A binder for this site on the cadherin domain of human protocadherin alpha-9 faced a mixed chemical problem. Exposed hydrophobic side chains lay among charged and polar groups on strands and loops, and covering the former risked stripping water from the latter.

Target sequence: QLHYSVPEEAEHGTFVGRIAQDLGLELAELVPRLFQLDSKGRGDLLEVNLQNGILFVNSRIDREELCGRSAECSIHLEVIVDRPLQVFHVDVEVKDINDNPPVF

Starting nanobody (VHH) sequence: QVQLQESGGGLVQPGGSLRLSCAASGSSSRILIMGWYRQAPGKQREQVATINLKGRTYYADSVKGRFTISRDNAKNTVYLQMNSLKPEDTAVYYCNASFRSIDGELGESWGQGTQVTVSS

This is the structural model for those sequences.
């Protein structure tokens, strides 16, 4: 099982992790093995670039919308590959950030 | 416990077309990959085409450009459009599904098979 973290309100393109490398998957096998990231209905907040195997933020993250006032906020994902069928569990913690505006 | 029901096989002349369908039922499982395999007399079962939840596909080299796999996730149904059929495509075609049960366990199901015969 892999664990990553990302700050809340992280913007599109923010690096999350080297998911293919961390799972021991070669870049060349990702497409033939039908690599997919299953968010279990949480939309396309996170995605993997199949050219470099990097997990990144695909849509701006809104911690309050995802987790409300919960102290713990994680996005639970699965990586699925075929030939042979394997499923890997991935957790991405969404870290709270300071919302206080800057003092002028 | 996913059950698979194929349809659409039959006898066709070389150069003809057939469309296979396979409906999955009997489970609240999440079906991760669906596809088609075939077995000709005296040969091993071989992968023909597979498709995942996001629509990414694989095709055997022998069918690329002639066969198209597609999936209707709302109906848990997979289709195989077979064009430009050749006698070498004669086989029993089996639907396959890889799924995750509600308890997180992985499973696999096969259909009973449907005969495709390409003969002049």
């Amino acid at each position: 099982q892999l664990h990553y973290s990302v700050p809340e309100e992280a913007e599109h393109g923010t690096f999350v992790g080297r998911i293919a490398q961390d799972l021991g998957l070669e870049l060349a096998e990702l497409v033939p093995r039908l690599f997919q990231l299953d968010s279990k209905g949480r939309g396309d907040l996170l995605e993997v670039n199949l050219q470099n195997g990097i997990l990144f933020v695909n849509s701006r993250i809104d911690r309050e919308e995802l987790c409300g006032r919960s102290a713990e906020c994680s996005i639970h994902l699965e990586v699925i590959v075929d030939r042979p069928l394997q499923v890997f569990h991935v957790d991405v913690e969404v870290k709270d950030i300071n919302d206080n505006p800057p003092v002028f | 416990q996913v059950q698979l029901q194929e349809s659409g096989g039959g006898l066709v002349q070389p150069g003809g077309s057939l469309r296979l369908s396979c409906a999955a039922s009997g489970s609240s499982s999440r079906i991760l990959i669906m596809g088609w395999y075939r077995q000709a007399p005296g040969k091993q079962r071989e992968q023909v085409a597979t498709i995942n939840l996001k629509g990414r596909t694989y095709y055997a080299d022998s069918v690329k450009g002639r066969f198209t796999i597609s999936r209707d996730n709302a109906k848990n149904t997979v289709y195989l459009q077979m064009n430009s059929l050749k006698p070498e495509d004669t086989a029993v075609y089996y639907c396959n599904a890889s799924f995750r049960s509600i308890d997180g366990e992985l499973g696999e199901s096969w259909g009973q098979g449907t005969q495709v015969t390409v003969s002049s």

All structures and binding effects described here were predicted by computation, and none was measured. Residues are numbered sequentially along each chain, without an antibody numbering scheme.

In the starting model, the binder's CDR1 loop met target Gln36, Asp38, Ile80 and Asp82. CDR2 hydrogen-bonded to target Leu34, Gln36 and Leu37 and, with framework Gln47, touched target Arg83. CDR3 covered target Leu85 and Val87 and formed a salt bridge with Glu78. Each mutant was compared with the reference, the best design up to that point.

## Mutant 1: positions 32 and 33

With p.Leu32Ile and p.Ile33Thr in CDR1, the nanobody was expected to be a weaker binder, and the starting design remained the reference. Binder Ile32 still rested on target Ile80 but lacked leucine's backbone hydrogen bond to target Gln36. Binder Thr33 bonded to that glutamine instead of packing against target Asp82, and binder Thr50 gained contact with target Leu34. Branching near the backbone at position 32 or lost bulk at 33 may have been responsible.

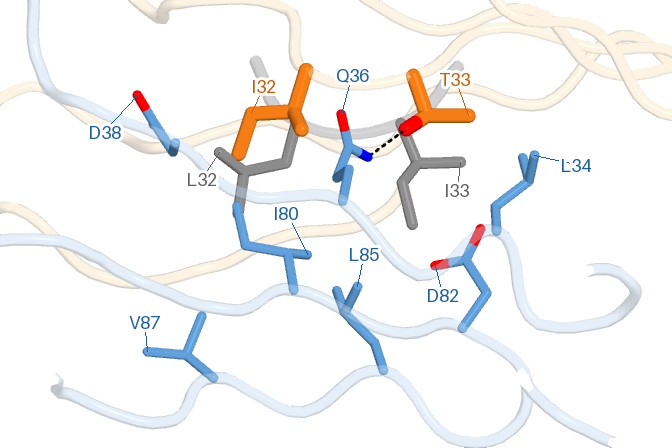
Mutations p.Leu32Ile and p.Ile33Thr, with old side chains in gray, new ones in orange and target residues, including Gln36, Ile80 and Asp82, in blue. The close-ups each come from a single predicted structure, whose polar contacts are dashed; the description keeps to bonds found in a majority of the models.

## Mutant 2: position 99

The CDR3 mutation p.Phe99Trp left predicted binding about the same and was not retained. Neither aromatic side chain made a persistent contact with the target, so the larger ring probably had nothing further to cover.

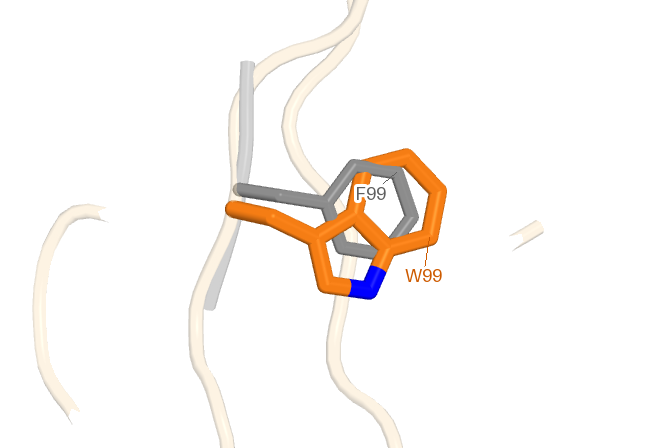
Mutation p.Phe99Trp, with no target residue near enough to be drawn.

## Mutant 3: positions 98 and 100

Combining p.Ser98Lys and p.Arg100Ile in CDR3 was expected to give a stronger binder, and this mutant became the reference. Binder Lys98 kept serine's contact with target Leu85 and also reached target Asp82, adding packing and a salt bridge. Lysine plausibly suited this spot because its hydrocarbon stem could lie against the leucine while its charged tip met the acid.

Binder Ile100 stayed against target Val87 but gave up arginine's salt bridge to target Glu78, which paired with binder Arg30 instead. The separate contributions of the mutations were not resolved.

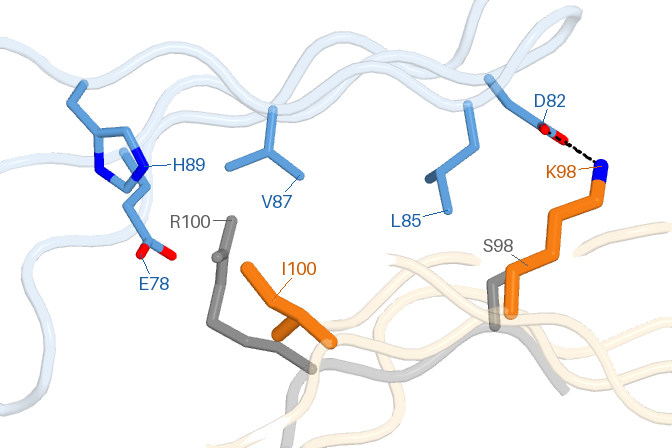
Mutations p.Ser98Lys and p.Arg100Ile beside target Glu78, Asp82, Leu85 and Val87.

## Mutant 4: positions 32 and 58

The mutant carrying p.Leu32Phe in CDR1 and p.Tyr58His in CDR2 was expected to bind about as well as the reference, which was kept. Binder Phe32 preserved the contact with target Ile80, spread onto Gln36 and Asp38, and made a backbone hydrogen bond to Gln36. Binder His58 exchanged target Leu34 for target Pro32 and added a hydrogen bond to the neighboring Arg83. Meanwhile, binder Lys54 lost its bond to the backbone of target Leu37, so gains and losses may have cancelled.

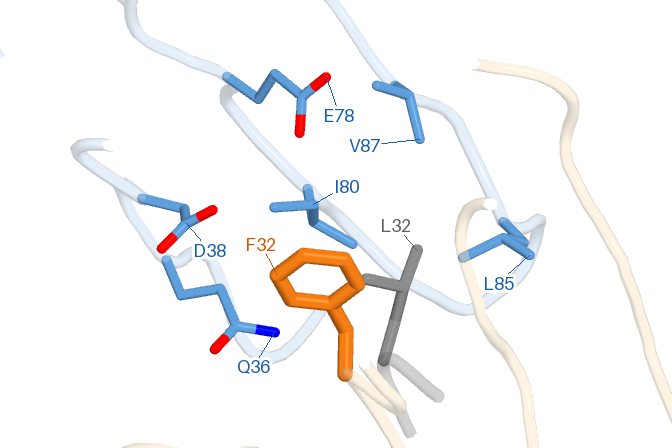
Mutation p.Leu32Phe near target Gln36, Asp38 and Ile80.

## Mutant 5: position 53

On its own, p.Leu53Thr in CDR2 was expected to make a stronger binder, and it was carried forward. Leucine had hydrogen-bonded to target Gln36 through its backbone. Threonine also bonded to that residue, and the adjacent binder Lys54 now packed against it. A small side chain bearing a hydroxyl probably matched the glutamine amide better than a bulky hydrocarbon did.

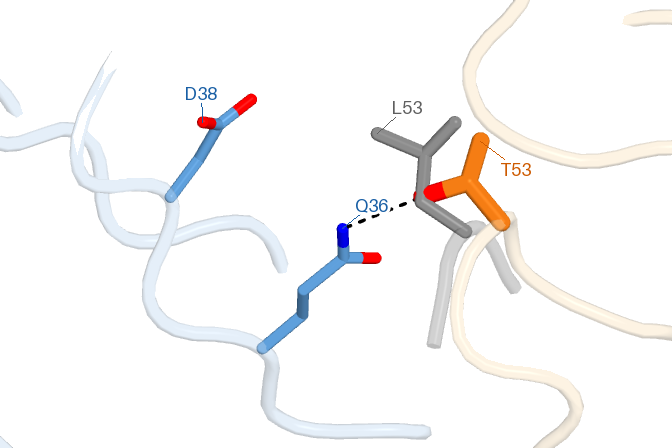
Mutation p.Leu53Thr beside target Gln36 and Asp38.

## Mutant 6: positions 30 and 33

The CDR1 mutations p.Arg30Leu and p.Ile33Glu produced what was expected to be a far weaker binder, and both were discarded. In the reference, binder Arg30 formed salt bridges with target Asp38 and Glu78, and binder Ile33 lay against target Asp82. The mutant could not be placed reliably on the target, leaving its contacts unknown. Removing a positive charge and adding a negative one beside these acids was a likely cause, although neither change was tested alone.

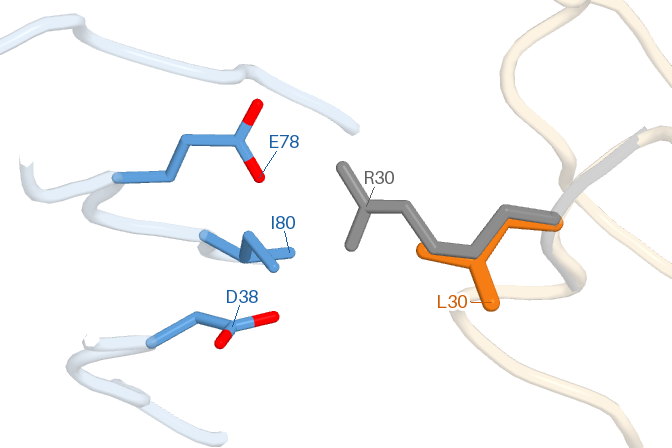
Mutation p.Arg30Leu, with the mutant overlaid on the earlier design's pose, near target Asp38, Glu78 and Ile80.

## Mutant 7: positions 53 and 100

Restoring the starting residues through p.Thr53Leu and p.Ile100Arg was expected to yield a weaker binder, so the reference stood. Binder Leu53 contacted target Gln36 through packing and a backbone bond, while binder Lys54 lost its contacts with target Gln36 and Leu37. Binder Arg100 regained target Glu78 as binder Arg30 lost it, suggesting that the arginines competed for one partner. Because mutant 5 had already favored threonine at 53, this result did not establish a separate penalty for Arg100.

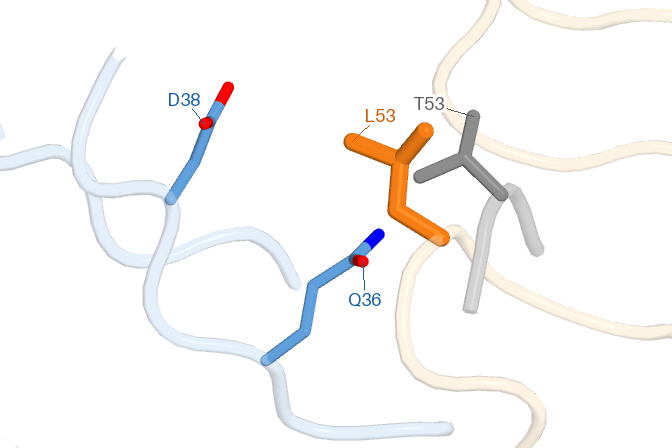
Mutation p.Thr53Leu beside target Gln36 and Asp38.

## Mutant 8: positions 52 and 56

After p.Asn52Leu and p.Arg56Val in CDR2, a weaker binder was expected, and neither mutation was kept. Binder Asn52 had hydrogen-bonded to target Gln36 and the backbone of target Leu34, whereas leucine only packed against them. Binder Arg56 had grazed target Leu34, Phe35 and Leu50, and valine made no lasting contact. Target Arg83 also lost its hydrogen bond from binder Gln47 and its packing with binder Tyr58. The missing amide at 52 offered a plausible explanation, though the valine may have contributed.

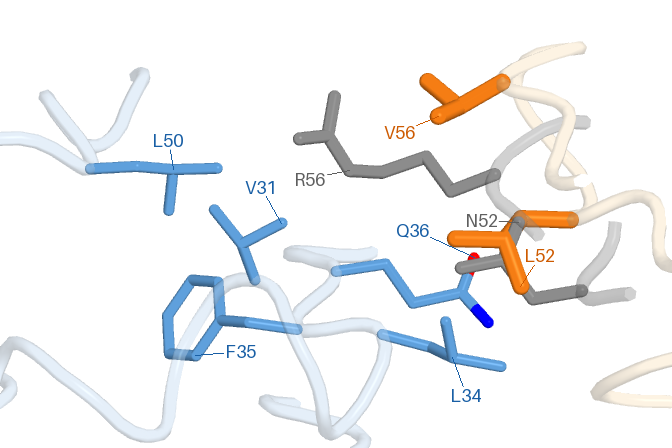
Mutations p.Asn52Leu and p.Arg56Val near target Leu34, Phe35, Gln36 and Leu50.

## Mutant 9: positions 32 and 33

Bearing p.Leu32Trp and p.Ile33Arg, this mutant was expected to be a much weaker binder and was set aside. Binder Trp32 spread over target Gln36, Ile80 and Leu85, while binder Arg33 lay on target Leu34 rather than pairing with Asp82. The nanobody shifted on the target. Its Lys54 gained a salt bridge to target Glu47, but its Asn52 lost the bond to the target Leu34 backbone and its Tyr58 no longer packed against target Arg83. The larger side chains apparently fitted only by displacing CDR2.

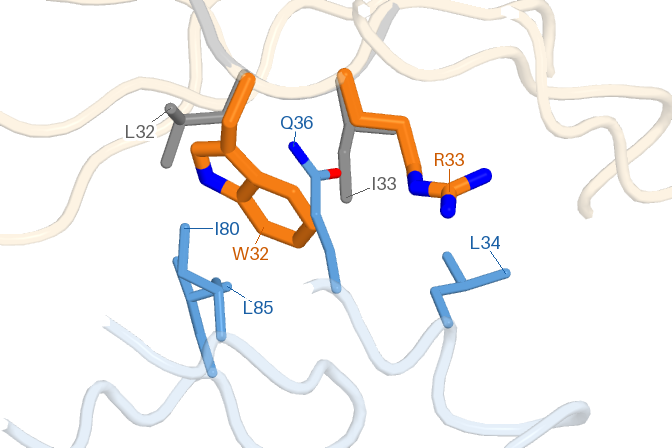
Mutations p.Leu32Trp and p.Ile33Arg, with the old binder overlaid on the new pose, near target Leu34, Gln36, Ile80 and Leu85.

## Mutant 10: position 52

Introduced alone, p.Asn52Leu was expected to give a weaker binder, leaving the reference unchanged. Leucine again touched target Leu34 and Gln36 without asparagine's hydrogen bonds, and binder Lys54 and Tyr58 lost their packing on target Gln36 and Arg83, respectively. New backbone bonds from binder Leu32 and Thr53 to target Gln36 did not compensate. This isolated a cost at position 52, probably that of covering polar target groups with a side chain unable to bond to them.

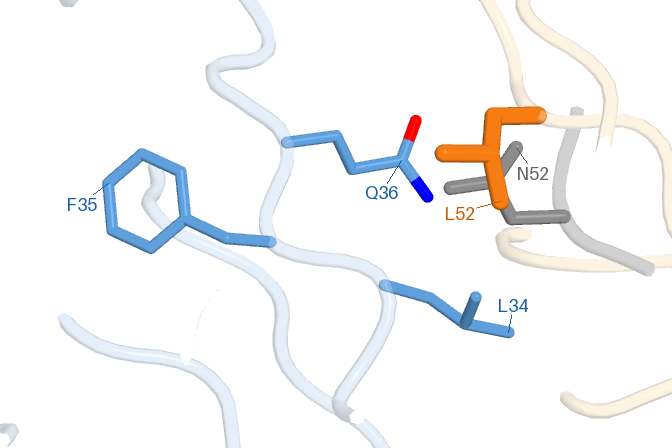
Mutation p.Asn52Leu beside target Leu34, Phe35 and Gln36.

## Mutant 11: positions 56 and 99

Together, p.Arg56Pro in CDR2 and p.Phe99Leu in CDR3 were expected to make a far weaker binder and were not adopted. The contacts did not explain this: binder Pro56 still brushed target Leu34, and binder Leu99, like phenylalanine, only skimmed target Leu85. Proline may have strained the CDR2 backbone, or the phenylalanine may have supported CDR3 from within.

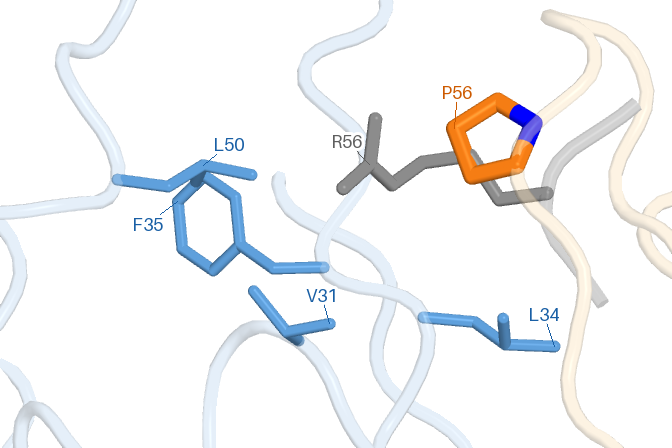
Mutation p.Arg56Pro near target Val31, Leu34, Phe35 and Leu50.

## Mutant 12: position 52

With p.Asn52Phe, a much weaker binder was expected, and asparagine was retained. Like leucine, the ring lay against target Leu34 and Gln36 without hydrogen bonding. Binder Thr53 also lost its bond to target Gln36, binder Arg30 its salt bridge to target Asp38, and binder Tyr58 its packing with target Arg83. Excess bulk, added to the loss of the amide, could explain why phenylalanine fared worse than leucine.

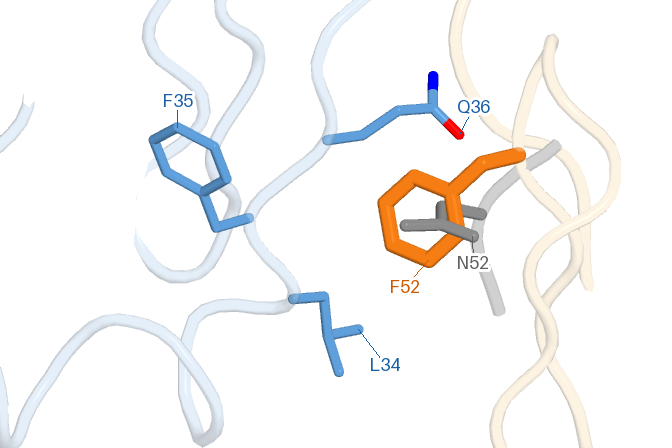
Mutation p.Asn52Phe beside target Leu34, Phe35 and Gln36.

## Mutant 13: positions 32 and 58

The combination of p.Leu32Asn and p.Tyr58Arg was expected to be a weaker binder and did not replace the reference. Binder Asn32 remained on target Ile80, setting a polar amide against hydrocarbon. Binder Arg58 gained a salt bridge to target Asp82 and a bond to the backbone of target Pro32, but lost tyrosine's hydrogen bond to target Arg83 and brought a like charge close to it. Either mismatch might have outweighed the gains.

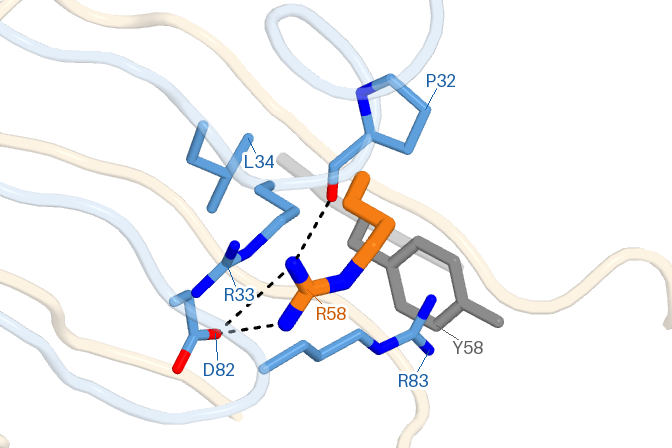
Mutation p.Tyr58Arg near target Pro32, Leu34, Asp82 and Arg83.

## Mutant 14: position 105

For p.Glu105Asn in CDR3, essentially no change in binding was expected, and the mutation was dropped. Neither residue engaged the target consistently, which suggested that this charge mattered little to the interface.

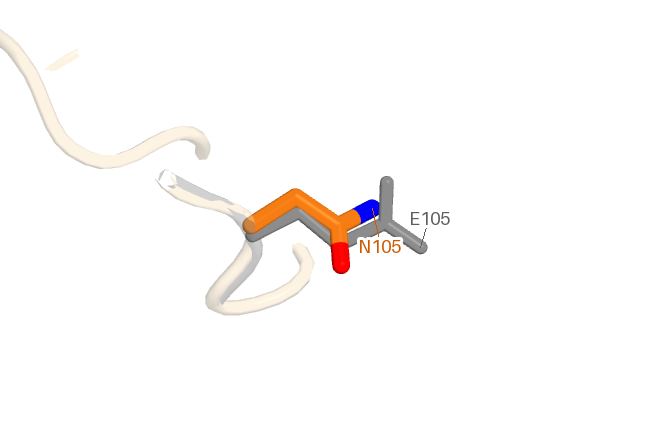
Mutation p.Glu105Asn, with no target residue close enough to show.

## Mutant 15: positions 56 and 103

With p.Arg56Asp in CDR2 and p.Asp103His in CDR3, the nanobody was expected to be a stronger binder and became the reference. Direct contacts gave no clear reason. Binder Asp56, like arginine, only grazed target Leu34 and Phe35, and position 103 had no stable target contact before or after. Loop conformation or longer-range electrostatics may have been involved, through either mutation.

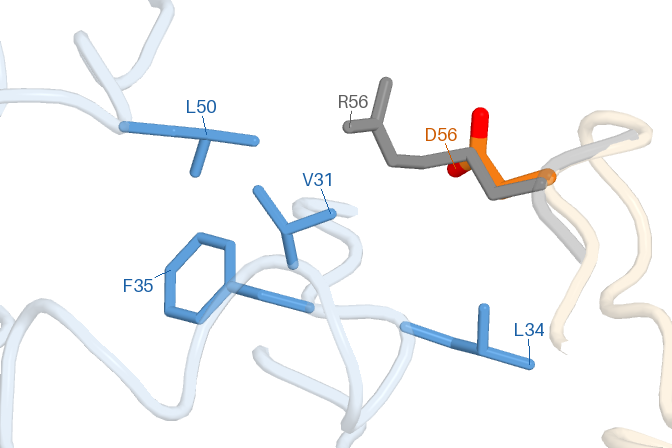
Mutation p.Arg56Asp near target Val31, Leu34, Phe35 and Leu50.

## Mutant 16: position 56

The single mutation p.Asp56Thr was expected to produce a weaker binder and was not kept. Binder Thr56 packed against target Leu34, which aspartate had only brushed, and binder Ile33 also gained contact there. Aspartate was thus preferred despite making less contact, perhaps through its charge or its influence on loop shape.

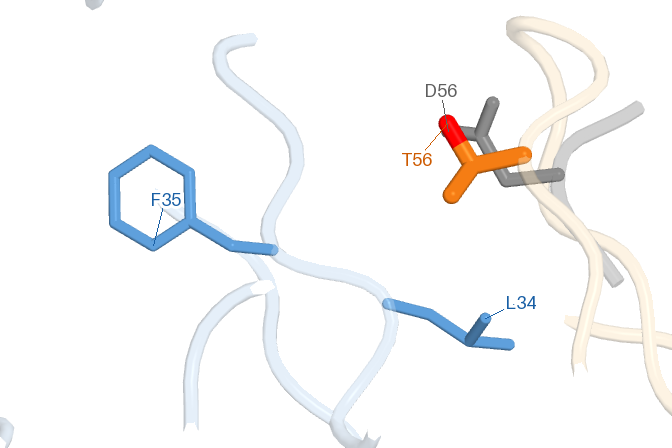
Mutation p.Asp56Thr beside target Leu34 and Phe35.

## The resulting design

Mutant 15 was the best design overall and was expected to be a far stronger binder than the starting nanobody. It carried p.Leu53Thr, p.Arg56Asp, p.Ser98Lys, p.Arg100Ile and p.Asp103His.

Final sequence: QVQLQESGGGLVQPGGSLRLSCAASGSSSRILIMGWYRQAPGKQREQVATINTKGDTYYADSVKGRFTISRDNAKNTVYLQMNSLKPEDTAVYYCNAKFISIHGELGESWGQGTQVTVSS

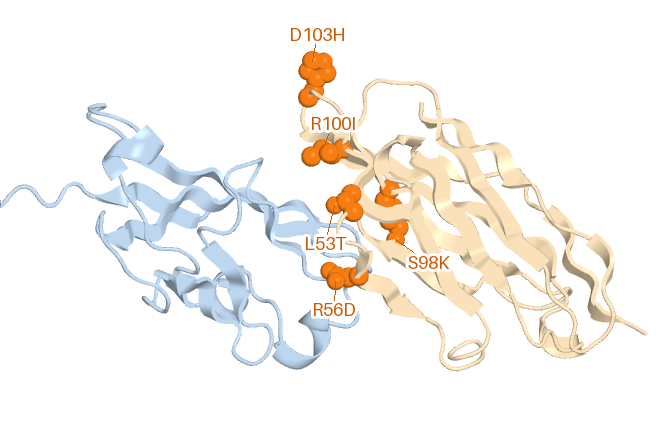
The whole final complex, with the target in pale blue, the binder in pale orange and side chains that differ from the start as orange spheres.

In this confidently modelled interface, the predictions favored positive side chains facing the target's acids: binder Arg30 at Asp38 and Glu78, and binder Lys98 at Asp82. They favored medium-sized hydrophobic residues at binder positions 32, 100 and 106 over target Ile80, Leu85 and Val87, with isoleucine kept at 33. Much of this evidence came from paired mutations, and position 106 was never varied.

The clearest single-residue preferences lay in CDR2, where small hydrogen-bonding side chains, Asn52 and Thr53, suited the target's Leu34 backbone and Gln36, and aspartate outperformed threonine at 56. Uncharged polar residues, binder Gln47 and Tyr58, met target Arg83. The predictions disfavored hydrophobic replacements at binder position 52, especially a bulky ring. In paired mutations, they also disfavored oversized residues at 32 and 33, a more acidic CDR1, asparagine at 32 with arginine at 58, and proline at 56 with leucine at 99.